# Mutating a nanobody against a BON domain protein

The target is a BON domain-containing protein from Dyella.

Target sequence: MRLRMMAGLAIWVAGQALAFQAAPAPTHQAASQIHSSADAQLQASVRRAIANDASLSDAGHRVVVIVSDSAVVLRGRVQDDAEKSRIDMLVRSVSGVKEVTDELDVKQ

Starting nanobody, numbered sequentially rather than by an antibody scheme: DVQLVESGGGLVQPGGSLRLSCAASGFTLSKFDMGWFRQAPGKEREFIGAIIASGDDTFYAVSVKGRFTISRDNSKNTLYLQMNSLRPEDTAVYYCAALRIDKDSSNHDFYWGQGTLVTVSS

A model of the two together, with the target as the first chain:
């Protein structure tokens, strides 16, 4: 089960664990820039997911997204605990996100 | 031992309905924010919606709003996804997930289920 589930999950969520299958085209970049280019693409994807979620408040749409090595740091103020959870889960659904560090604060 | 097990997937015709279940063990489901995700063959994972631990508030992705309903039964430690007016594009493996926000940490508990296949086809 463990081996099959890991392989199946990796294949079915392939964009994250098998990025080497999902991103064969960008051989135009130097090896030292692959990491920062992939981070820039992931950051854009995460920001797009947040922007496209019409259920978020103006504050939720303004959260700061910082990406390094497939890890996402979220910062900013959000409306309530529900919005914090909504953004946390939404970001984890984006292909390529390995970890989330949730530094979102609920409004005072 | 934490476990989320989805069930209720299967073959259904367009326009039909299906109810998915997600049974939780090893933790109290009502203390977690619970969510549904799906992944169609060859596509990226998609967030469907969630239900919040405090107050049972729900929210949904635009693609399913009005057709899907998330609920839970705390006495059975089980999350549900009621899917109505199903379309072929709803064909996917459906996953539940559990998130517990720890106010004292930036790292939160997050668990995935194993998935259940839903096929919508004539």
């Amino acid at each position: 089960m463990r081996l099959r589930m890991m392989a199946g999950l990796a294949i079915w969520v392939a964009g994250q664990a098998l990025a080497f299958q999902a991103a064969p085209a960008p051989t135009h970049q130097a090896a030292s820039q692959i990491h920062s280019s992939a981070d820039a693409q992931l950051q854009a994807s995460v920001r797009r997911a947040i922007a496209n979620d019409a259920s978020l408040s103006d504050a939720g749409h303004r959260v700061v997204v910082i990406v390094s090595d497939s890890a996402v740091v979220l910062r900013g103020r959000v409306q309530d605990d529900a919005e914090k959870s909504r953004i946390d889960m939404l970001v984890r659904s984006v292909s390529g996100v390995k970890e989330v560090t949730d530094e979102l604060d609920v409004k005072q | 031992d934490v476990q989320l097990v989805e069930s209720g997937g299967g073959l259904v015709q367009p326009g039909g309905s299906l109810r998915l279940s997600c049974a939780a063990s090893g933790f109290t489901l009502s203390k977690f924010d619970m969510g549904w995700f799906r992944q169609a063959p060859g596509k990226e994972r998609e967030f469907i919606g969630a239900i919040i631990a405090s107050g049972d508030d729900t929210f949904y992705a635009v693609s399913v709003k009005g057709r899907f309903t998330i609920s839970r039964d705390n006495s059975k430690n089980t999350l549900y996804l009621q899917m109505n007016s199903l379309r072929p594009e709803d064909t996917a493996v459906y996953y539940c997930a559990a998130l517990r926000i720890d106010k004292d940490s930036s790292n939160h508990d997050f668990y995935w289920g194993q998935g259940t296949l839903v096929t919508v086809s004539s």

Nothing here is measured: every structure and every effect on binding is a model's prediction.

## The CDR loops and the target helix

What is the impact of changing the binder's I to L at position 52, H to T at 108 and D to I at 109? I52 rests on target A82, H108 hydrogen-bonds to target D102, and D109 has no regular partner. Negative, the model predicts. It finds no reliable placement for the variant, so no single mutation can be blamed. The starting design remains the parent until something beats it.

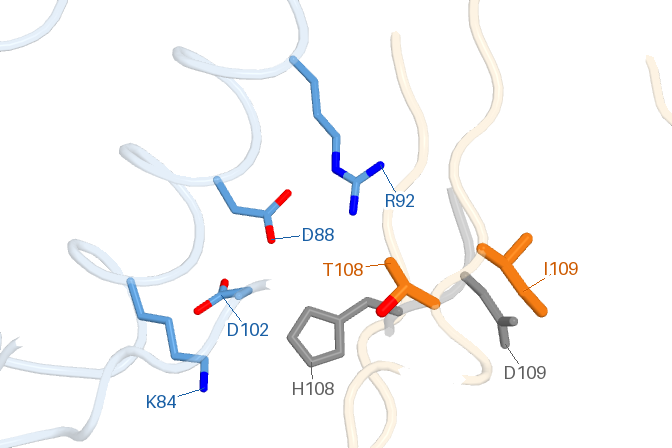
H to T at 108 and D to I at 109, with old side chains gray, new ones orange, and target K84, D88, R92 and D102 blue. Only one of the repeated predictions is pictured each time, with dashes for its possible hydrogen bonds; the text follows the consensus of the predictions, so the two can differ.

Can D to Y at position 33, M to G at 34 and I to V at 52 out-bind the parent? Binder D33 hydrogen-bonds to target S85, M34 grazes target M89, and I52 meets target A82. No, the variant is predicted to fall short, and its placement is uncertain. Glycine may hollow out the nanobody's core, where position 34 usually points.

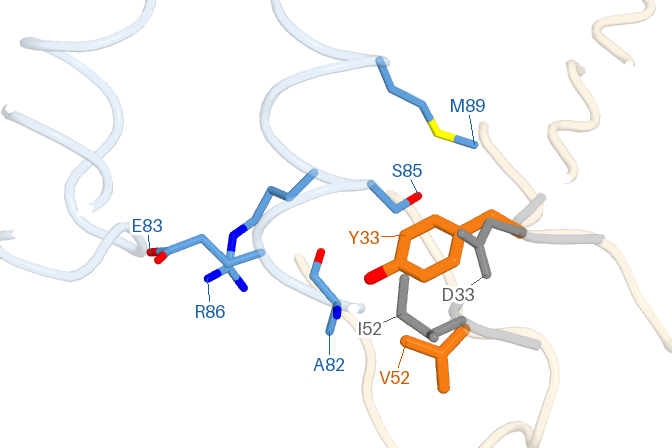
D to Y at 33 and I to V at 52, overlaid on the parent's pose near target A82 and S85.

Do we lose affinity with D to F at position 33, S to T at 106 and F to I at 110? Binder D33 bonds to target S85, S106 pairs backbones with target D102, and F110 lies against target R92. Yes, predicted affinity falls, with no clear binding mode. Phenylalanine cannot replace aspartate's hydrogen bond, which may contribute.

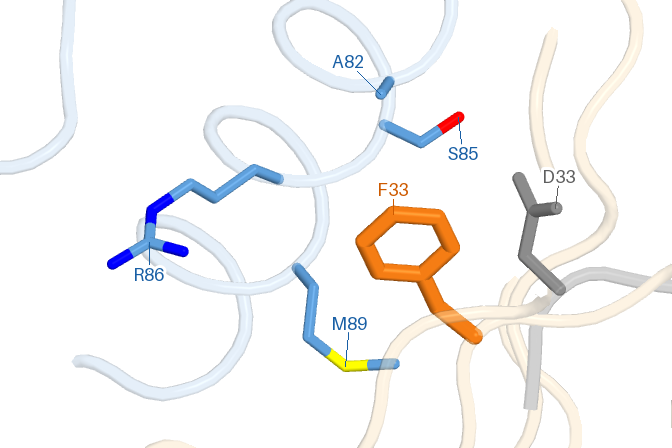
D to F at 33, near target A82, S85, R86 and M89.

Does D to R at position 57, a CDR2 site without a lasting target contact, tighten or loosen binding? It loosens it in the model, which no longer settles on a complex. The contacts do not explain why.

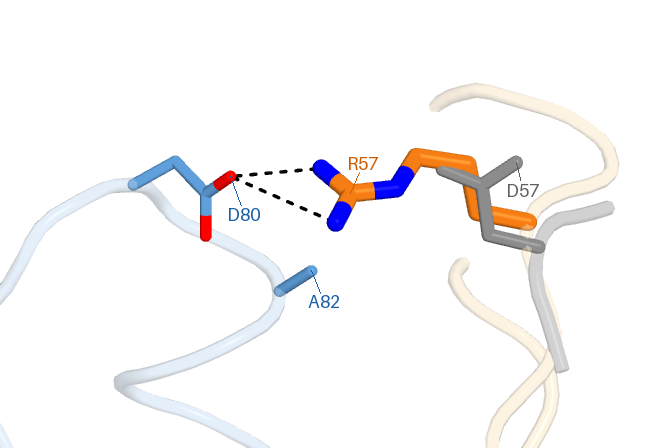
D to R at 57, near target D80 and A82.

## CDR3 between helix and strand

Suppose we introduce L to N at position 99, S to G at 106 and H to S at 108: what happens? Binder L99 touches target S85, D88 and M89, while the other two bond to target D102. Little change is predicted, and the parent stays. N99 hydrogen-bonds to target D88, S108 does so to target R92, and G106 keeps the backbone bond, which needs no side chain. The new bonds may offset losses, including binder K103's salt bridge to target D81.

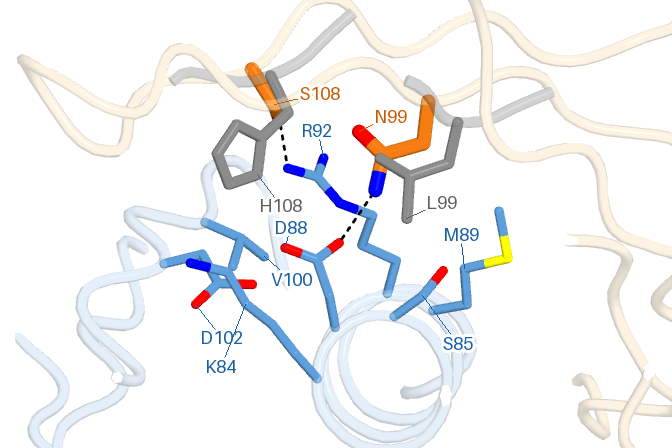
L to N at 99 and H to S at 108, near target D88, R92 and D102.

How would you describe the effect of I to V at position 52, S to G at 106 and H to F at 108? The first site touches target A82, the others target D102. Negative, by prediction, with no dependable pose. Glycine is tolerated in the previous round, so suspicion falls on the shorter valine or the bulky, nonpolar phenylalanine.

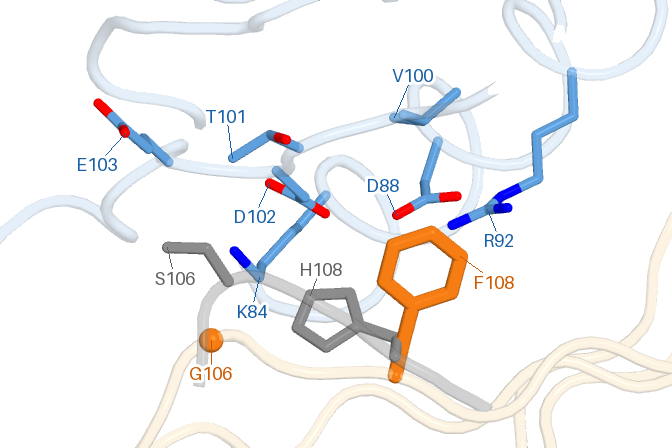
H to F at 108 and S to G at 106, overlaid on the parent's pose near target R92, V100 and D102.

Can L to M at position 99, S to T at 106 and F to D at 110 beat the parent? The old residues meet the target around M89, D102 and R92, respectively. No, computed binding falls short and the complex is ill-defined. Aspartate complements arginine's charge, but may be a poor substitute for a broad ring.

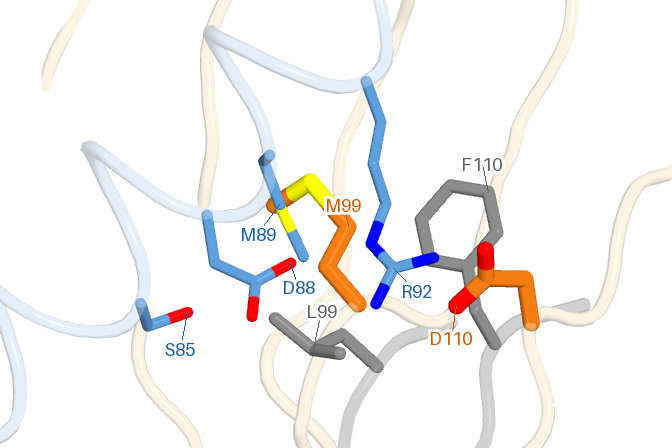
L to M at 99 and F to D at 110, overlaid on the parent's pose near target M89 and R92.

## Around the helix face

If we change I to L at position 52 alone, beside target A82, do we lose affinity? No, predicted affinity is kept, though without a gain the mutation is not adopted. Leucine, similarly sized and hydrophobic, still covers A82, while binder K103's salt bridge disappears.

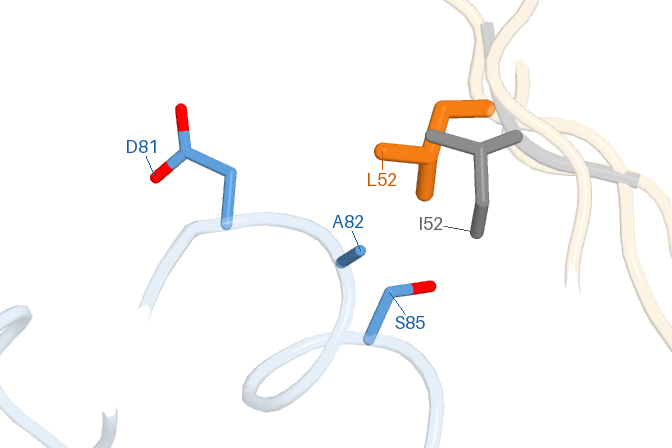
I to L at 52, near target D81, A82 and S85.

Is binding tighter or looser with D to Y at position 33, L to Y at 99 and S to E at 106? Binder D33 and L99 both touch target S85, and S106 bonds to target D102. Looser, the model suggests, with no convincing placement. Two tyrosines may crowd the helix.

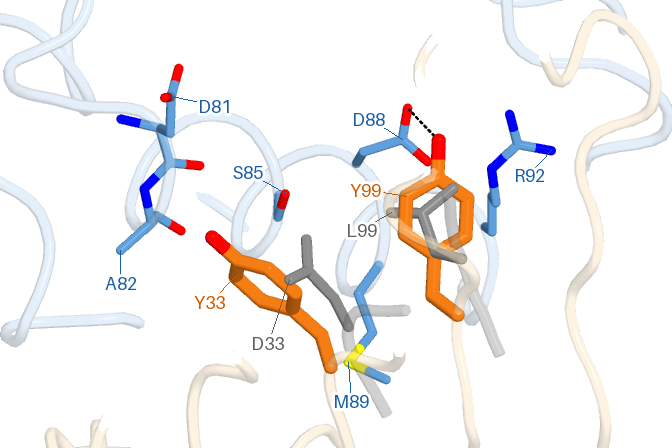
L to Y at 99 and D to Y at 33, near target S85, D88 and M89.

What would happen with L to F at position 29, a CDR1 residue with no consistent target contact? Little change is expected, so the parent stands. Phenylalanine does not engage the target either, and binder K103's salt bridge again goes without evident cost.

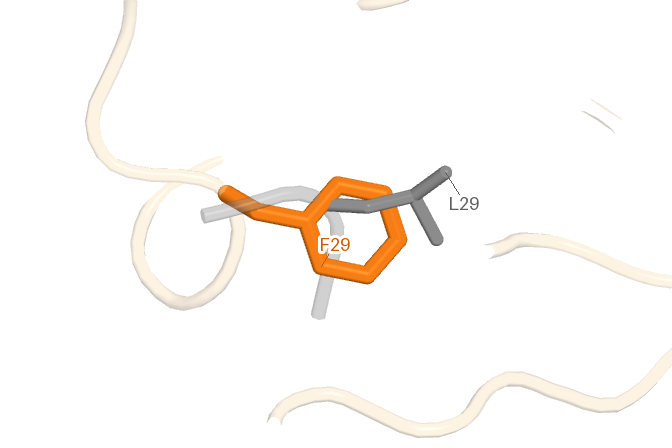
L to F at 29, with no target residue close enough to draw.

What is the impact of G to Q at position 35, where the binder just brushes target M89? Negative, according to the model, which cannot place the variant securely. Glycine probably leaves room for the methionine, and glutamine would fill it.

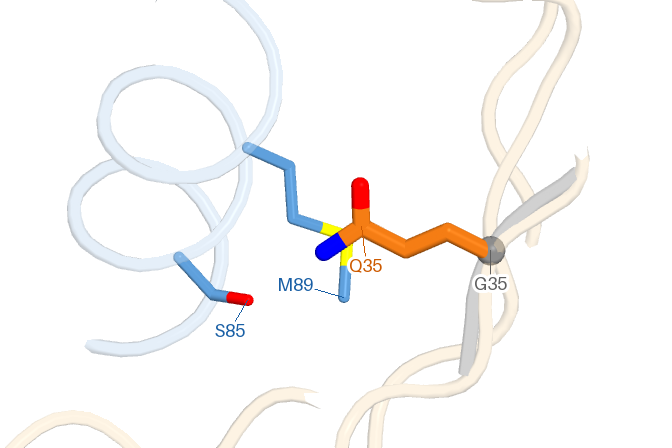
G to Q at 35, overlaid on the parent's pose near target S85 and M89.

Can L to F at position 99, against target S85, D88 and M89, out-bind the parent? No, it falls short in the prediction, without a trustworthy pose. Both residues are hydrophobic, so the ring's size or rigidity is the likelier problem.

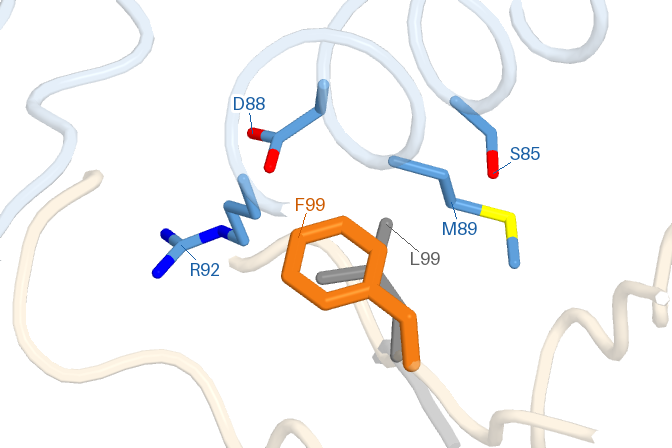
L to F at 99, near target S85, D88, M89 and R92.

Do we lose affinity with G to F at position 35, L to N at 99 and S to K at 106? The first two sites border target M89, and the third bonds to target D102. Yes, modelled affinity falls and the placement becomes doubtful. N99 appears in an earlier tie, so crowding at 35 is a plausible cause, though lysine may contribute.

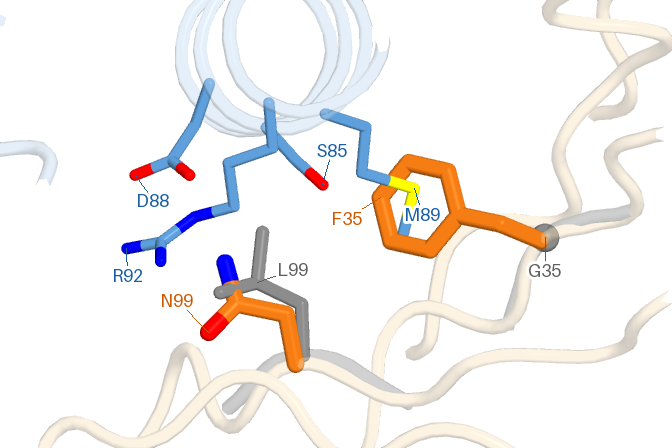
L to N at 99 and G to F at 35, overlaid on the parent's pose near target D88 and M89.

Would G to R at position 35, I to R at 101 and F to Y at 110 bind more tightly or more loosely? The old residues adjoin target M89, K84 and R92, respectively. More loosely, by computation, and no firm pose emerges. Position 35 again gains bulk, and target K84 might repel the arginine at 101.

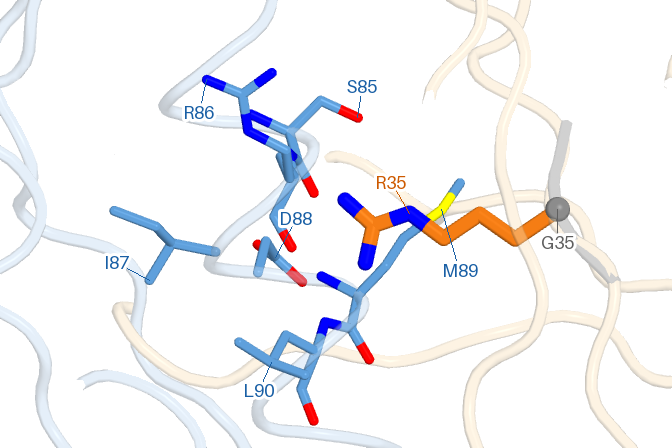
G to R at 35, overlaid on the parent's pose near target S85, R86 and M89.

Suppose we make D to K at position 33, G to Q at 35 and N to Y at 107: what follows? Binder D33 bonds to target S85, G35 borders target M89, and N107 skims target V100 and T101. Binding is predicted to weaken, with the pose unresolved. Glutamine at 35 is unfavorable alone, so this round says little about the other mutations.

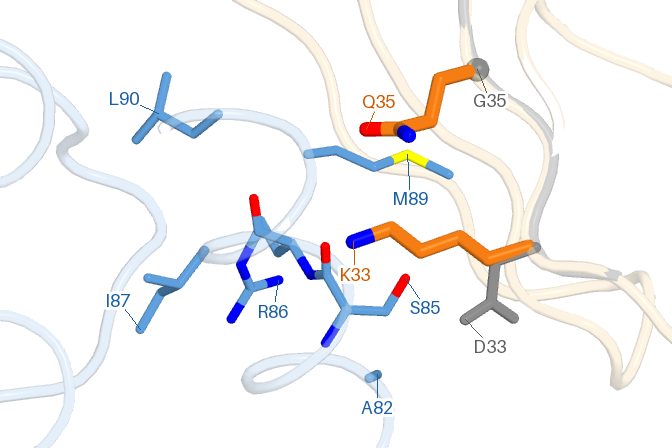
D to K at 33 and G to Q at 35, overlaid on the parent's pose near target S85 and M89.

## The target's strand and R92

How would you rate N to R at position 107 alone, where asparagine only skims target V100 and T101? Strongly positive, the model predicts, and this variant becomes the parent. R107 forms a salt bridge with target E99, binder A50 now meets target M89, and binder K103's bridge is lost. Arginine's length and charge probably let it engage a part of the strand that asparagine cannot.

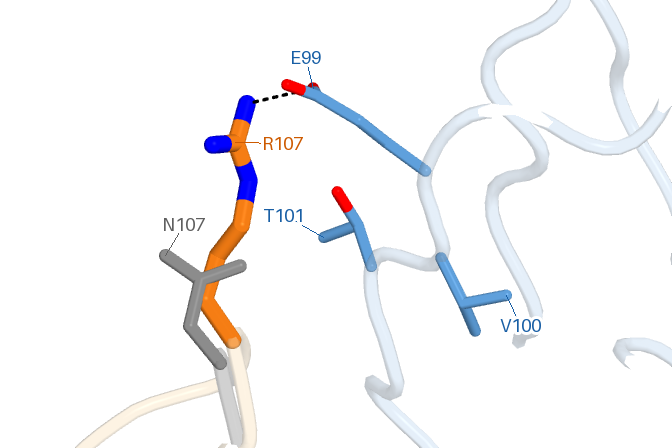
N to R at 107, near target E99, V100 and T101.

Can F to I at position 110, against target R92, out-bind this new parent? No, it is predicted to fall far short. Isoleucine still touches R92, and binder R45 and H108 gain hydrogen bonds to it, but packing on target S93 and K84 is lost. A flat ring probably supports the arginine better than a branched chain does.

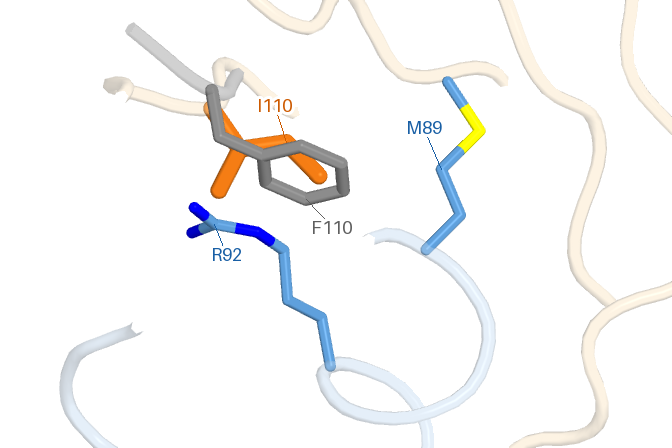
F to I at 110, near target M89 and R92.

Do we lose affinity with A to S at position 53, R to N at 107 and H to S at 108? Binder A53 has no stable partner, R107 pairs with target E99, and H108 bonds to target D102. Yes, predicted affinity falls sharply, and no reliable complex remains. Undoing the favorable arginine is the likeliest cause.

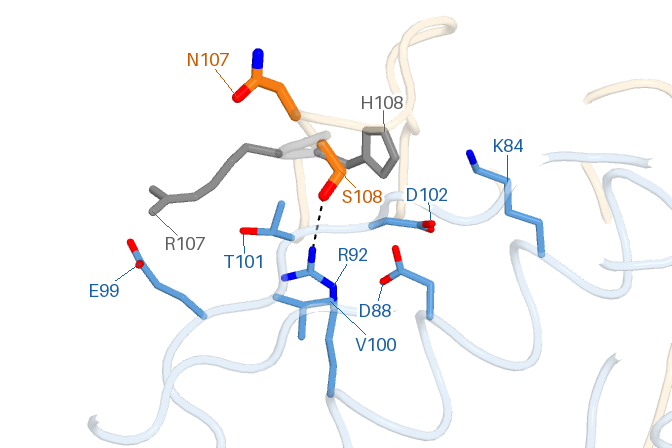
H to S at 108 and R to N at 107, near target R92, E99 and D102.

Is binding tighter or looser with I to L at position 52, S to G at 106 and H to T at 108? Binder I52 touches target A82, while S106 and H108 bond to target D102. Tighter, the model predicts, and all three are carried forward. L52 reaches target D81 as well as A82, G106 keeps the backbone bond, and T108 hydrogen-bonds to target R92 and the backbone of target V100. Smaller residues may let CDR3 settle between helix and strand, though no mutation can take sole credit. Binder R107 loses its salt bridge, so that pairing appears dispensable here.

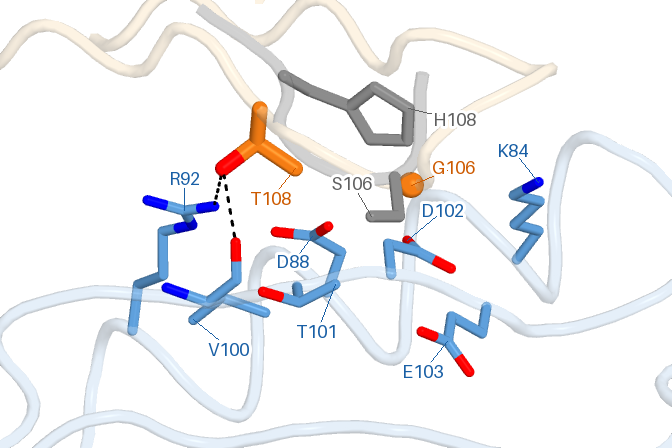
H to T at 108 and S to G at 106, near target R92, V100 and D102.

## The whole interface

That variant is the best overall, predicted to bind far better than the start. It carries I to L at position 52, S to G at 106, N to R at 107 and H to T at 108.

Final sequence: DVQLVESGGGLVQPGGSLRLSCAASGFTLSKFDMGWFRQAPGKEREFIGAILASGDDTFYAVSVKGRFTISRDNSKNTLYLQMNSLRPEDTAVYYCAALRIDKDSGRTDFYWGQGTLVTVSS

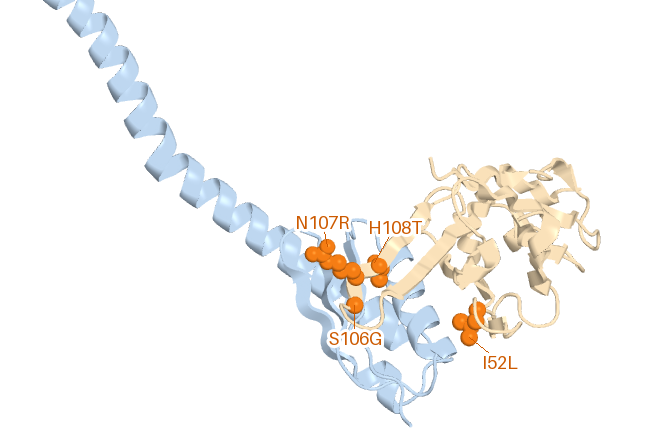
The final complex, with the target pale blue, the binder pale orange and the mutated side chains as orange spheres.

Along the target helix, the predictions favor a close hydrophobic fit. Binder F37, F47, A50 and L99 surround target M89, L52 and F59 cover target A82, and D33 hydrogen-bonds to target S85. They also favor phenylalanine at 110, which joins binder W112 against target R92.

Along the strand, they favor arginine at 107, the clearest single gain. They also favor a backbone bond from 106 to target D102 and a small hydrogen-bonding residue at 108, with G106 and T108 supported as a set with L52.

They argue against a bulky side chain at 35, a ring at 99 and loss of the ring at 110. Replacing D33 also fares poorly, though it is never tested alone. Even aspartates without steady contacts deserve caution: arginine at 57 lowers predicted binding, and isoleucine at 109 is suspect because its first-round companions both appear in the best design.